# Side-chain replacements in a minibinder against a bacterial toxin

The target is a toxin from an Alphaproteobacteria bacterium.

Target sequence: MTKFNVIVSPRAKRDLKDIYAYTLQSWGEKKADSYLSNIKTSFLQLLDNPKIGRERLDVQSNLRSLHVEKHVIFYKINDSVIYVLGVLHCRMDVMNYFPSSRE

Starting binder sequence: EVVYVVSKNDEKAIKEFLELFFDEFGWYLFNVESEDSYIQITPFEDEDNRRIALYEYDEDNENDDPSKAKLLAYGELIDDGDGRYKIRFYIVEQ

This is the structural model for those sequences.
């Protein structure tokens, strides 16, 4: 059985870097490292079960979301590939991050 | 070249393998010099062994051409034959 590949976009890398930097500045190295570990664990969950995240058709077609602590990983599944598009704080307006077709 | 011994529970062994792989190499997701590059995590699976690779390629890689992808890291979960699993990590281009 072929497992899914996970591709992390440059935007998602920037989101993750920003989260780490913010957490380090706000809560110190221990918290930042713990948060990083939780994010890594979430990527492991995607590798094991790509459909674990909730479908977000309310935002875009073929978009899914997976919660990790205070953030949400947004991704799509195409042709046995998981595309990680971004990582947003759960309090952020997802519609501002992913402009809908209404534009 | 890092070798670990994990429990003989297959489900737990796979989880520990992946956690250890990301502990060693997961920083590539957060601290890349090229902000325009993609990171690809590629698990390989055969019957009883688990393998995982980490690649980097920039957005100019039009196809998933392996010759244009940079292999960053590789890991194997190997059945050791004693009811235990062995983990090996390989660092490429470090």

All structures, and the effect of every replacement, are computed predictions rather than measurements.

## Ile41Leu and Ile52Leu

If the binder undergoes Ile41Leu and Ile52Leu, its complex with the target is predicted to form less readily. The starting design remains the baseline, the best design so far, on which each candidate is built.

Binder Ile41 lies in the first strand, where it pairs with target Val6 through a backbone hydrogen bond and also packs against it. Ile52, in the second strand, has no stable target contact. Isoleucine is β-branched and suits strands better than leucine, so either replacement might loosen the sheet. The candidate cannot be placed reliably on the target, however, so its contacts are unknown.

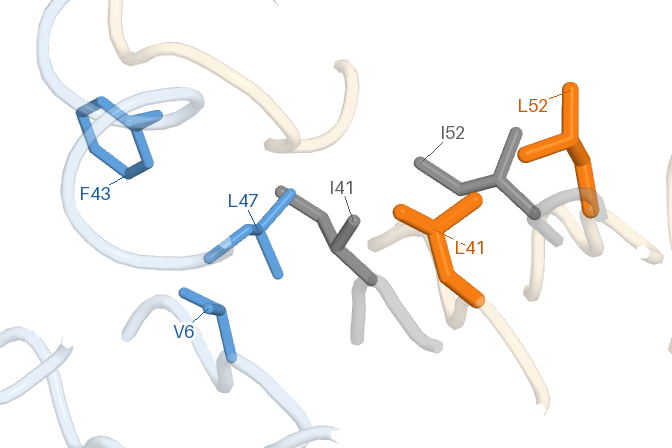
Ile41Leu and Ile52Leu overlaid on the baseline pose, with old side chains in gray, new ones in orange, and target Val6, Phe43 and Leu47 in blue. Only one of the repeated predictions is pictured each time, with dashes for its possible hydrogen bonds; some don't hold up in repeat predictions, and the text doesn't count them.

## Leu29Met, Ser34Lys and Glu45Met

Leu29Met, Ser34Lys and Glu45Met give a worse predicted binder. In the baseline, Leu29 of the first helix touches target Val8 and Phe43, loop residue Ser34 makes a backbone hydrogen bond to target Lys13, and Glu45 has no lasting partner. No dependable complex emerges for the candidate. A new lysine near target Lys13 could be repelled, but the methionines may share the blame.

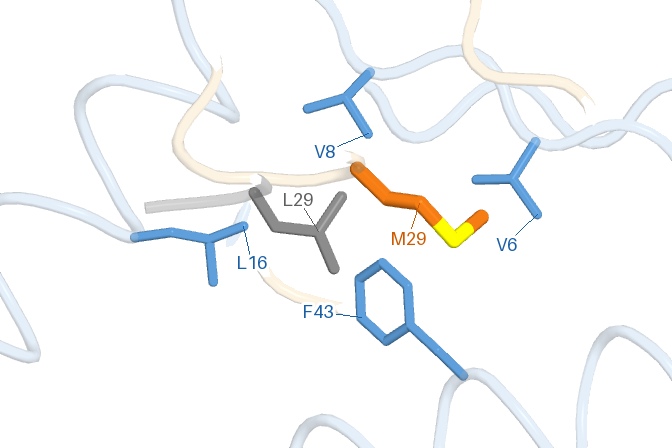
Leu29Met beside target Val6, Val8, Leu16 and Phe43.

## Ser37Gly and Ile52Met

Predicted binding by the Ser37Gly and Ile52Met candidate trails that of the baseline. Binder loop residue Ser37 hydrogen-bonds to target Lys13 through both backbone and side chain. Glycine lacks the hydroxyl and adds flexibility, which plausibly weakens this attachment. The candidate's position is uncertain, and an effect of Met52 on the fold cannot be excluded.

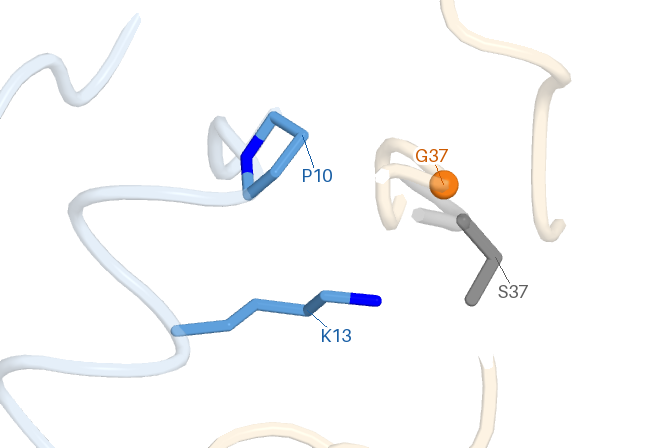
Ser37Gly near target Pro10 and Lys13.

## Ser37Gln and Tyr38Leu

With Ser37Gln and Tyr38Leu, the complex is expected to form less readily. Tyr38, in the binder's first strand, rests against target Ile7, Ser9 and Pro10. Leucine offers less surface than the aromatic ring, and glutamine may be too long to reproduce serine's bond to target Lys13. Both explanations are tentative, since the new binding geometry is unresolved.

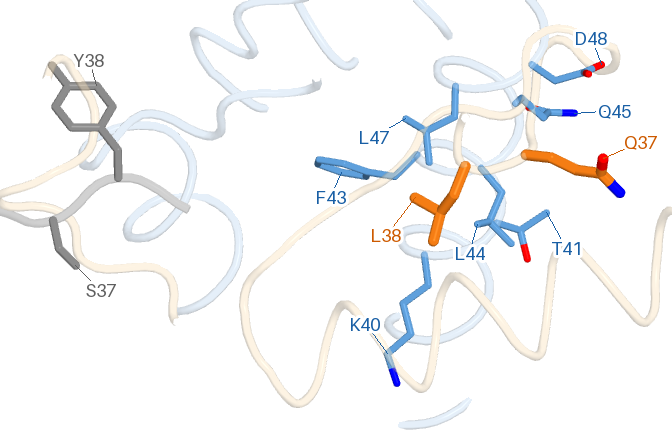
Ser37Gln and Tyr38Leu superimposed on the baseline pose, with target residues including Lys40, Phe43, Leu44 and Leu47.

## Phe22Trp, Leu29Glu and Phe30Ala

Phe22Trp, Leu29Glu and Phe30Ala: a worse binder, as modelled. All three sit on the nonpolar face of the binder's first helix. Phe22 meets target Lys40, Phe43, Leu44 and Leu47, while Phe30 meets target Leu16, Leu36 and Ile39. The candidate has no trustworthy placement, but each replacement carries a risk: tryptophan may crowd its site, glutamate brings charge to a hydrophobic surface, and alanine may leave a cavity.

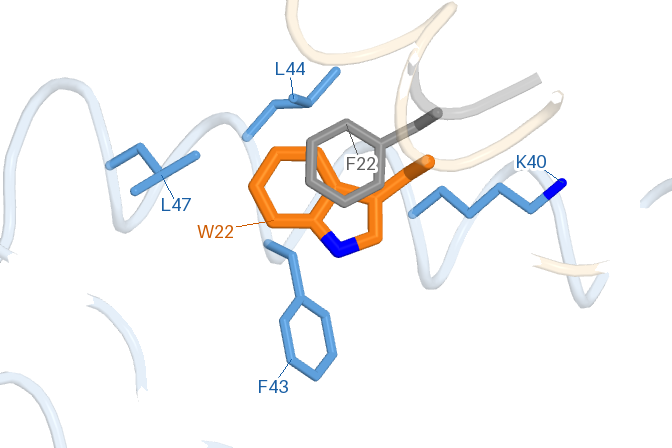
Phe22Trp overlaid on the baseline pose, among target Lys40, Phe43, Leu44 and Leu47.

## Tyr28Phe and Ile52Val

Computed binding with Tyr28Phe and Ile52Val falls behind that of the baseline. Binder helix residue Tyr28 only grazes target Lys13, and Ile52 has no regular target partner. Losing a hydroxyl and one carbon is a small change, yet the complex can no longer be modelled with confidence. The contacts do not explain why.

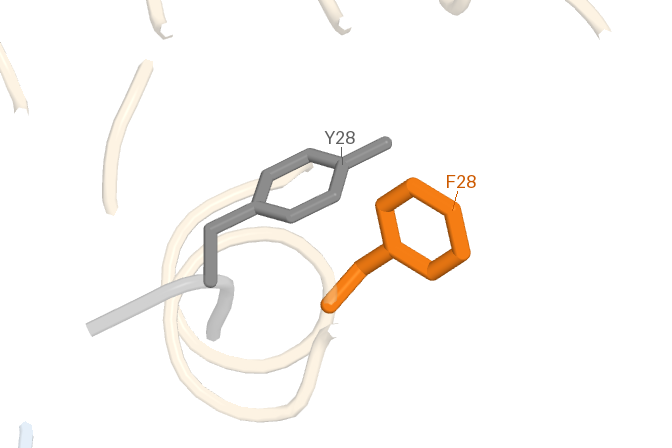
Tyr28Phe on the baseline pose, with no target residue near enough to show.

## Val32Ser and Pro43Phe

If the binder takes on Val32Ser and Pro43Phe, the complex is predicted to form more readily. Both replacements enter the baseline.

In the binder's loop, Val32 merely touches target Lys13, whereas Ser32 hydrogen-bonds to it. In the first strand, Pro43 contacts target Phe4 and Leu47 but has no amide hydrogen to donate. The new phenylalanine both packs against target Phe4 and bonds to its backbone, extending the strand pairing. Binder Gln40 and Thr42 also gain hydrogen bonds to target Asn5. These gains apparently outweigh losses at target Val6, Lys40 and Leu44, though neither replacement can be credited alone.

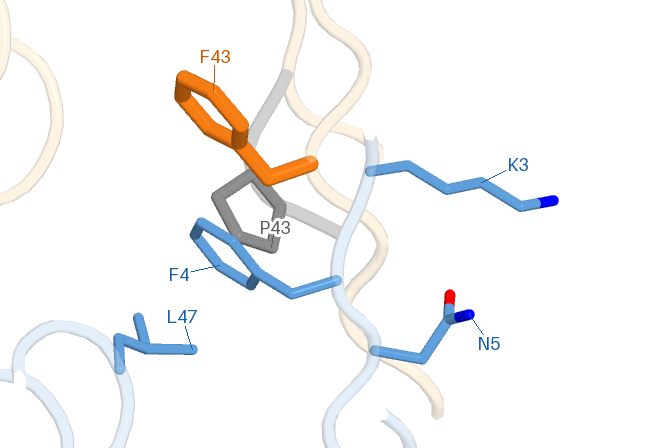
Pro43Phe alongside target Lys3, Phe4, Asn5 and Leu47.

## Asp23Lys and Phe44Val

Asp23Lys and Phe44Val bring essentially no change in predicted binding, and the baseline stands. Binder helix residue Asp23 forms a salt bridge with target Lys40, which the like-charged Lys23 scarcely reaches. In the binder's strand, Val44 settles against target Met1 and Lys3, which Phe44 only brushes. A loss and a gain may be cancelling.

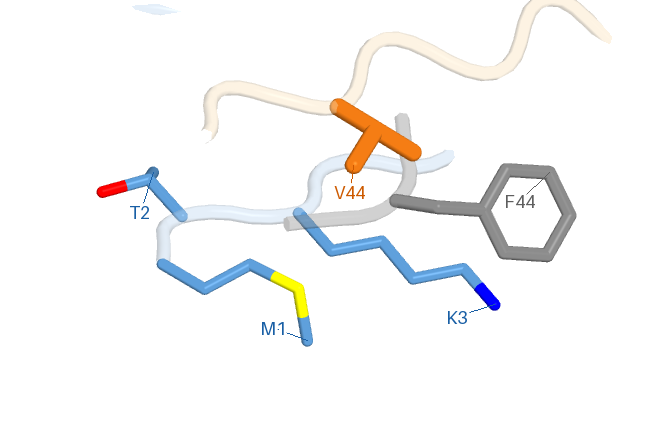
Phe44Val next to target Met1, Thr2 and Lys3.

## Gly26Leu and Glu62Val

Predicted binding by the Gly26Leu and Glu62Val candidate surpasses that of the baseline, and both replacements are kept. Gly26 offers no side chain from the binder's first helix, whereas leucine reaches target Lys40 and Phe43. Neighboring binder Phe25 also engages target Val6, Val8 and Phe43. Leucine probably fills a nonpolar gap and steadies the helix. Position 62, in the second helix, has no persistent target contact before or after, although an indirect contribution is possible.

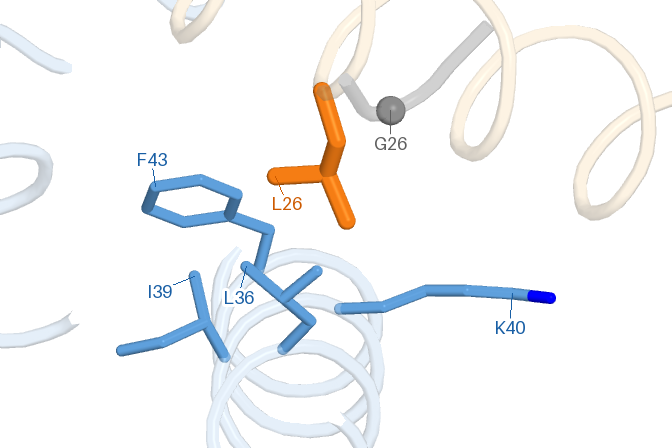
Gly26Leu facing target Leu36, Ile39, Lys40 and Phe43.

## Phe22Leu and Gln40Pro

After Phe22Leu and Gln40Pro, the complex is expected to form far less readily. Binder Gln40 lies within the paired strand, bonding to target Asn5 and touching target Ile7. Proline cannot make that side-chain bond and tends to distort strands, so it is a likely culprit. Leu22 may also cover less of the target helix than phenylalanine does. No reliable arrangement is found that would distinguish these effects.

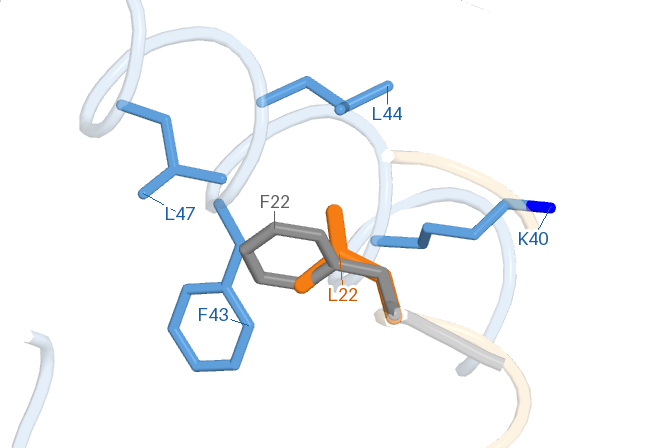
Phe22Leu with target Lys40, Phe43, Leu44 and Leu47.

## Gln40Tyr, Ile41Gln and Thr42Lys

Gln40Tyr, Ile41Gln and Thr42Lys yield a far worse predicted binder. Tyr40 and Lys42 still touch the target, but both hydrogen bonds to target Asn5 disappear. The polar Gln41 keeps its backbone bond to target Val6 without isoleucine's packing. Farther along, binder Phe43 and Glu45 lose their backbone bonds to target Phe4 and Thr2. This suggests that side chains in the middle of the strand help hold its end in place.

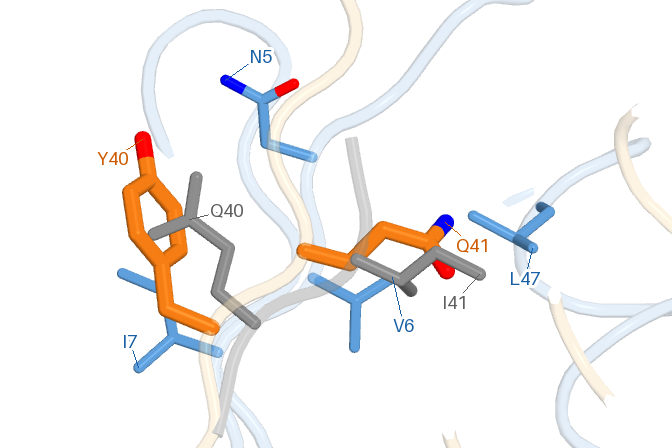
Gln40Tyr and Ile41Gln opposite target Asn5, Val6, Ile7 and Leu47.

## Ile41Tyr and Glu45Lys

Modelled binding with Ile41Tyr and Glu45Lys trails that of the baseline. Both binder positions retain their backbone bonds, and Lys45 adds packing against target Thr2. Tyr41, however, loses the side-chain contact with target Val6. Leucine, glutamine and tyrosine at position 41 all appear in poorer candidates, consistent with a preference for a compact, β-branched residue, although each comes with other replacements.

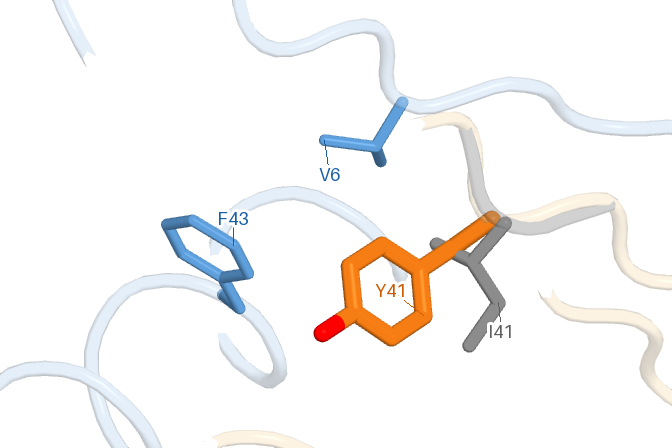
Ile41Tyr near target Val6 and Phe43.

## Leu26Ala and Ser37Glu

If the binder undergoes Leu26Ala and Ser37Glu, the complex is predicted to form less readily. Ala26 no longer reaches target Lys40 and Phe43, and binder Phe25 loses its hold on target Val6, Val8 and Phe43. Glu37 keeps only the backbone bond to target Lys13 and forms no salt bridge despite its opposite charge. Lost helix packing and the missing serine bond could each contribute.

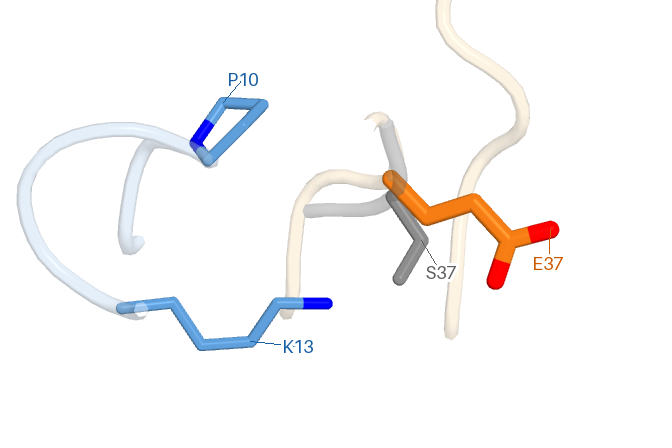
Ser37Glu beside target Pro10 and Lys13.

## Phe22Met and Ser34Asp

Phe22Met and Ser34Asp: a better predicted binder, which becomes the baseline. Met22 touches the same target residues as phenylalanine, and Asp34 preserves the backbone bond to target Lys13, so the contacts leave the gain unexplained. Flexible methionine might fit the target helix more comfortably, or aspartate might benefit from the nearby positive charge.

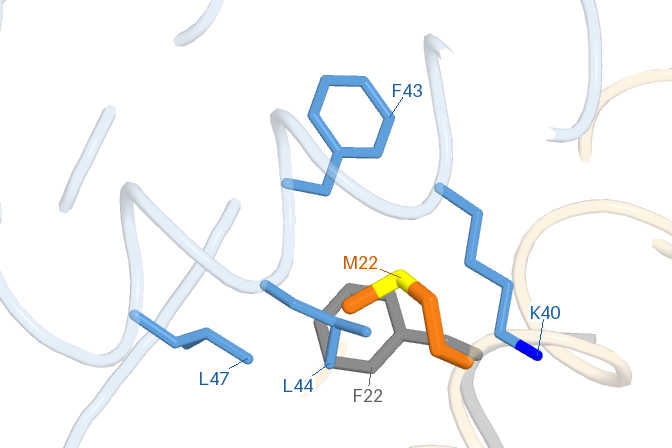
Phe22Met against target Lys40, Phe43, Leu44 and Leu47.

## Phe25Leu and Asp36Trp

Computed binding by the Phe25Leu and Asp36Trp candidate falls short of the baseline's. Binder Phe25 spans target Val8 and Phe43, linking strand and helix, but the smaller leucine reaches only the latter. Binder Leu29 also loses contact with target Leu16. In the binder's loop, Trp36 skims target Pro10 just as aspartate does, so its bulk seems to offer nothing in return for the reduced packing.

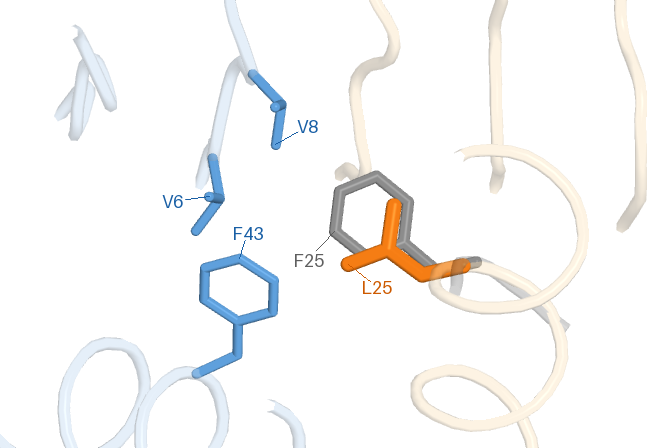
Phe25Leu among target Val6, Val8 and Phe43.

## Glu1Gln, Glu35Pro and Phe44Val

With Glu1Gln, Glu35Pro and Phe44Val, the complex is expected to form more readily. All three are carried forward.

Val44, well suited to a strand, again packs against target Met1 and Lys3, and binder Asp46 now reaches target Met1. This time binder Asp23 is retained, which supports the earlier idea of cancelling effects without proving it. Pro35 makes only glancing contact with target Pro10 but might stiffen the binder's loop. Position 1 has no stable target contact in either form.

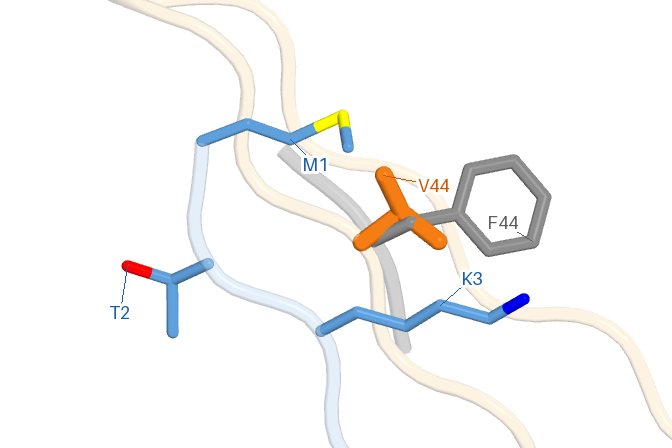
Phe44Val alongside target Met1, Thr2 and Lys3.

## Glu24Ala, Tyr28Leu and Leu77Arg

Glu24Ala, Tyr28Leu and Leu77Arg make a far worse predicted binder. None of these positions, two in the first helix and one in the third strand, consistently touches the target. Binder Glu19 and Thr42 lose packing against target Lys40 and Lys3, respectively, but that hardly explains so large a decline. The binder's own fold may suffer, for example if Arg77 puts charge among nonpolar neighbors.

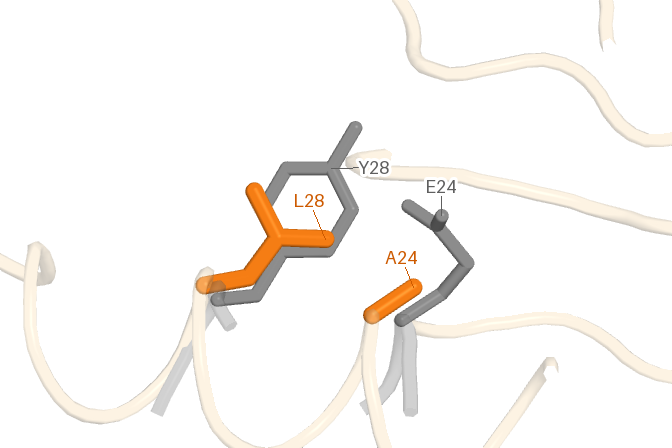
Glu24Ala and Tyr28Leu, with no target residue close enough to appear.

## Leu26Gly and Val44Glu

Predicted binding with Leu26Gly and Val44Glu trails that of the baseline. Gly26 retains only a faint contact with target Lys40, and binder Met22 loses target Phe43 and Leu47. Glu44 gives up valine's packing against target Met1 and Lys3 without forming a salt bridge to that lysine. Both helix and strand lose contacts, and either loss could account for the result.

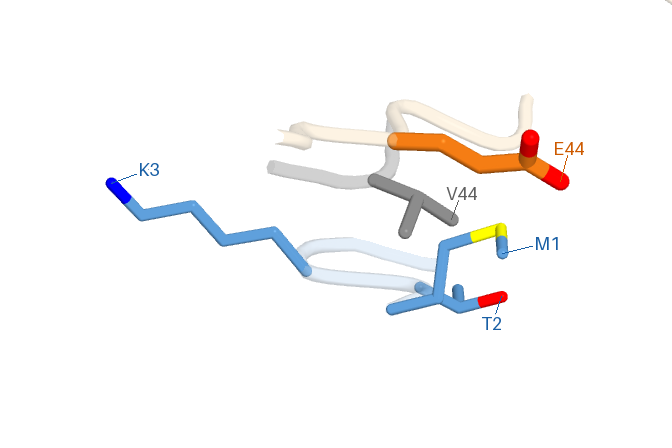
Val44Glu near target Met1, Thr2 and Lys3.

## The final design

The best design carries Glu1Gln, Phe22Met, Gly26Leu, Val32Ser, Ser34Asp, Glu35Pro, Pro43Phe, Phe44Val and Glu62Val. It is predicted to bind far better than the starting design, and its interface is modelled with confidence.

Final binder sequence: QVVYVVSKNDEKAIKEFLELFMDEFLWYLFNSEDPDSYIQITFVEDEDNRRIALYEYDEDNVNDDPSKAKLLAYGELIDDGDGRYKIRFYIVEQ

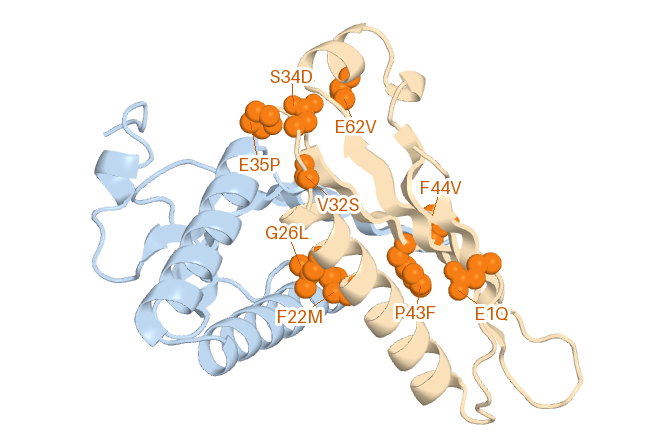
The whole final complex, with the target pale blue, the binder pale orange, and side chains that differ from the start as orange spheres.

## What this target wants from a binder

The predictions favor three features, although the preferences at single positions are inferred from grouped replacements.

The first is an unbroken strand, in which binder residues 39, 41, 43 and 45 pair with the backbone of target Val8, Val6, Phe4 and Thr2. Favored side chains are an aromatic at 38, hydrogen-bonding groups at 40 and 42 for target Asn5, β-branched nonpolar residues at 41 and 44, and phenylalanine rather than proline at 43.

The second is a well-filled hydrophobic helix face. Binder Met22, Phe25 and Leu26 gather around target Phe43, while binder Leu29 and Phe30 cover target Leu16 and its surroundings. At the edge, binder Asp23 supplies a negative charge for target Lys40.

The third is a polar loop, where binder Ser32 and Ser37 offer small hydroxyl side chains to target Lys13, and binder Asp34 adds a backbone bond.

The predictions disfavor candidates that put proline in the paired strand, shrink binder residues 25, 26 or 30, add charge to the hydrophobic face, or give up the hydrogen bonds to target Asn5 and Lys13. Binder positions such as 28, 52 and 77 also deserve caution, since a residue with little or no target contact may still support the fold.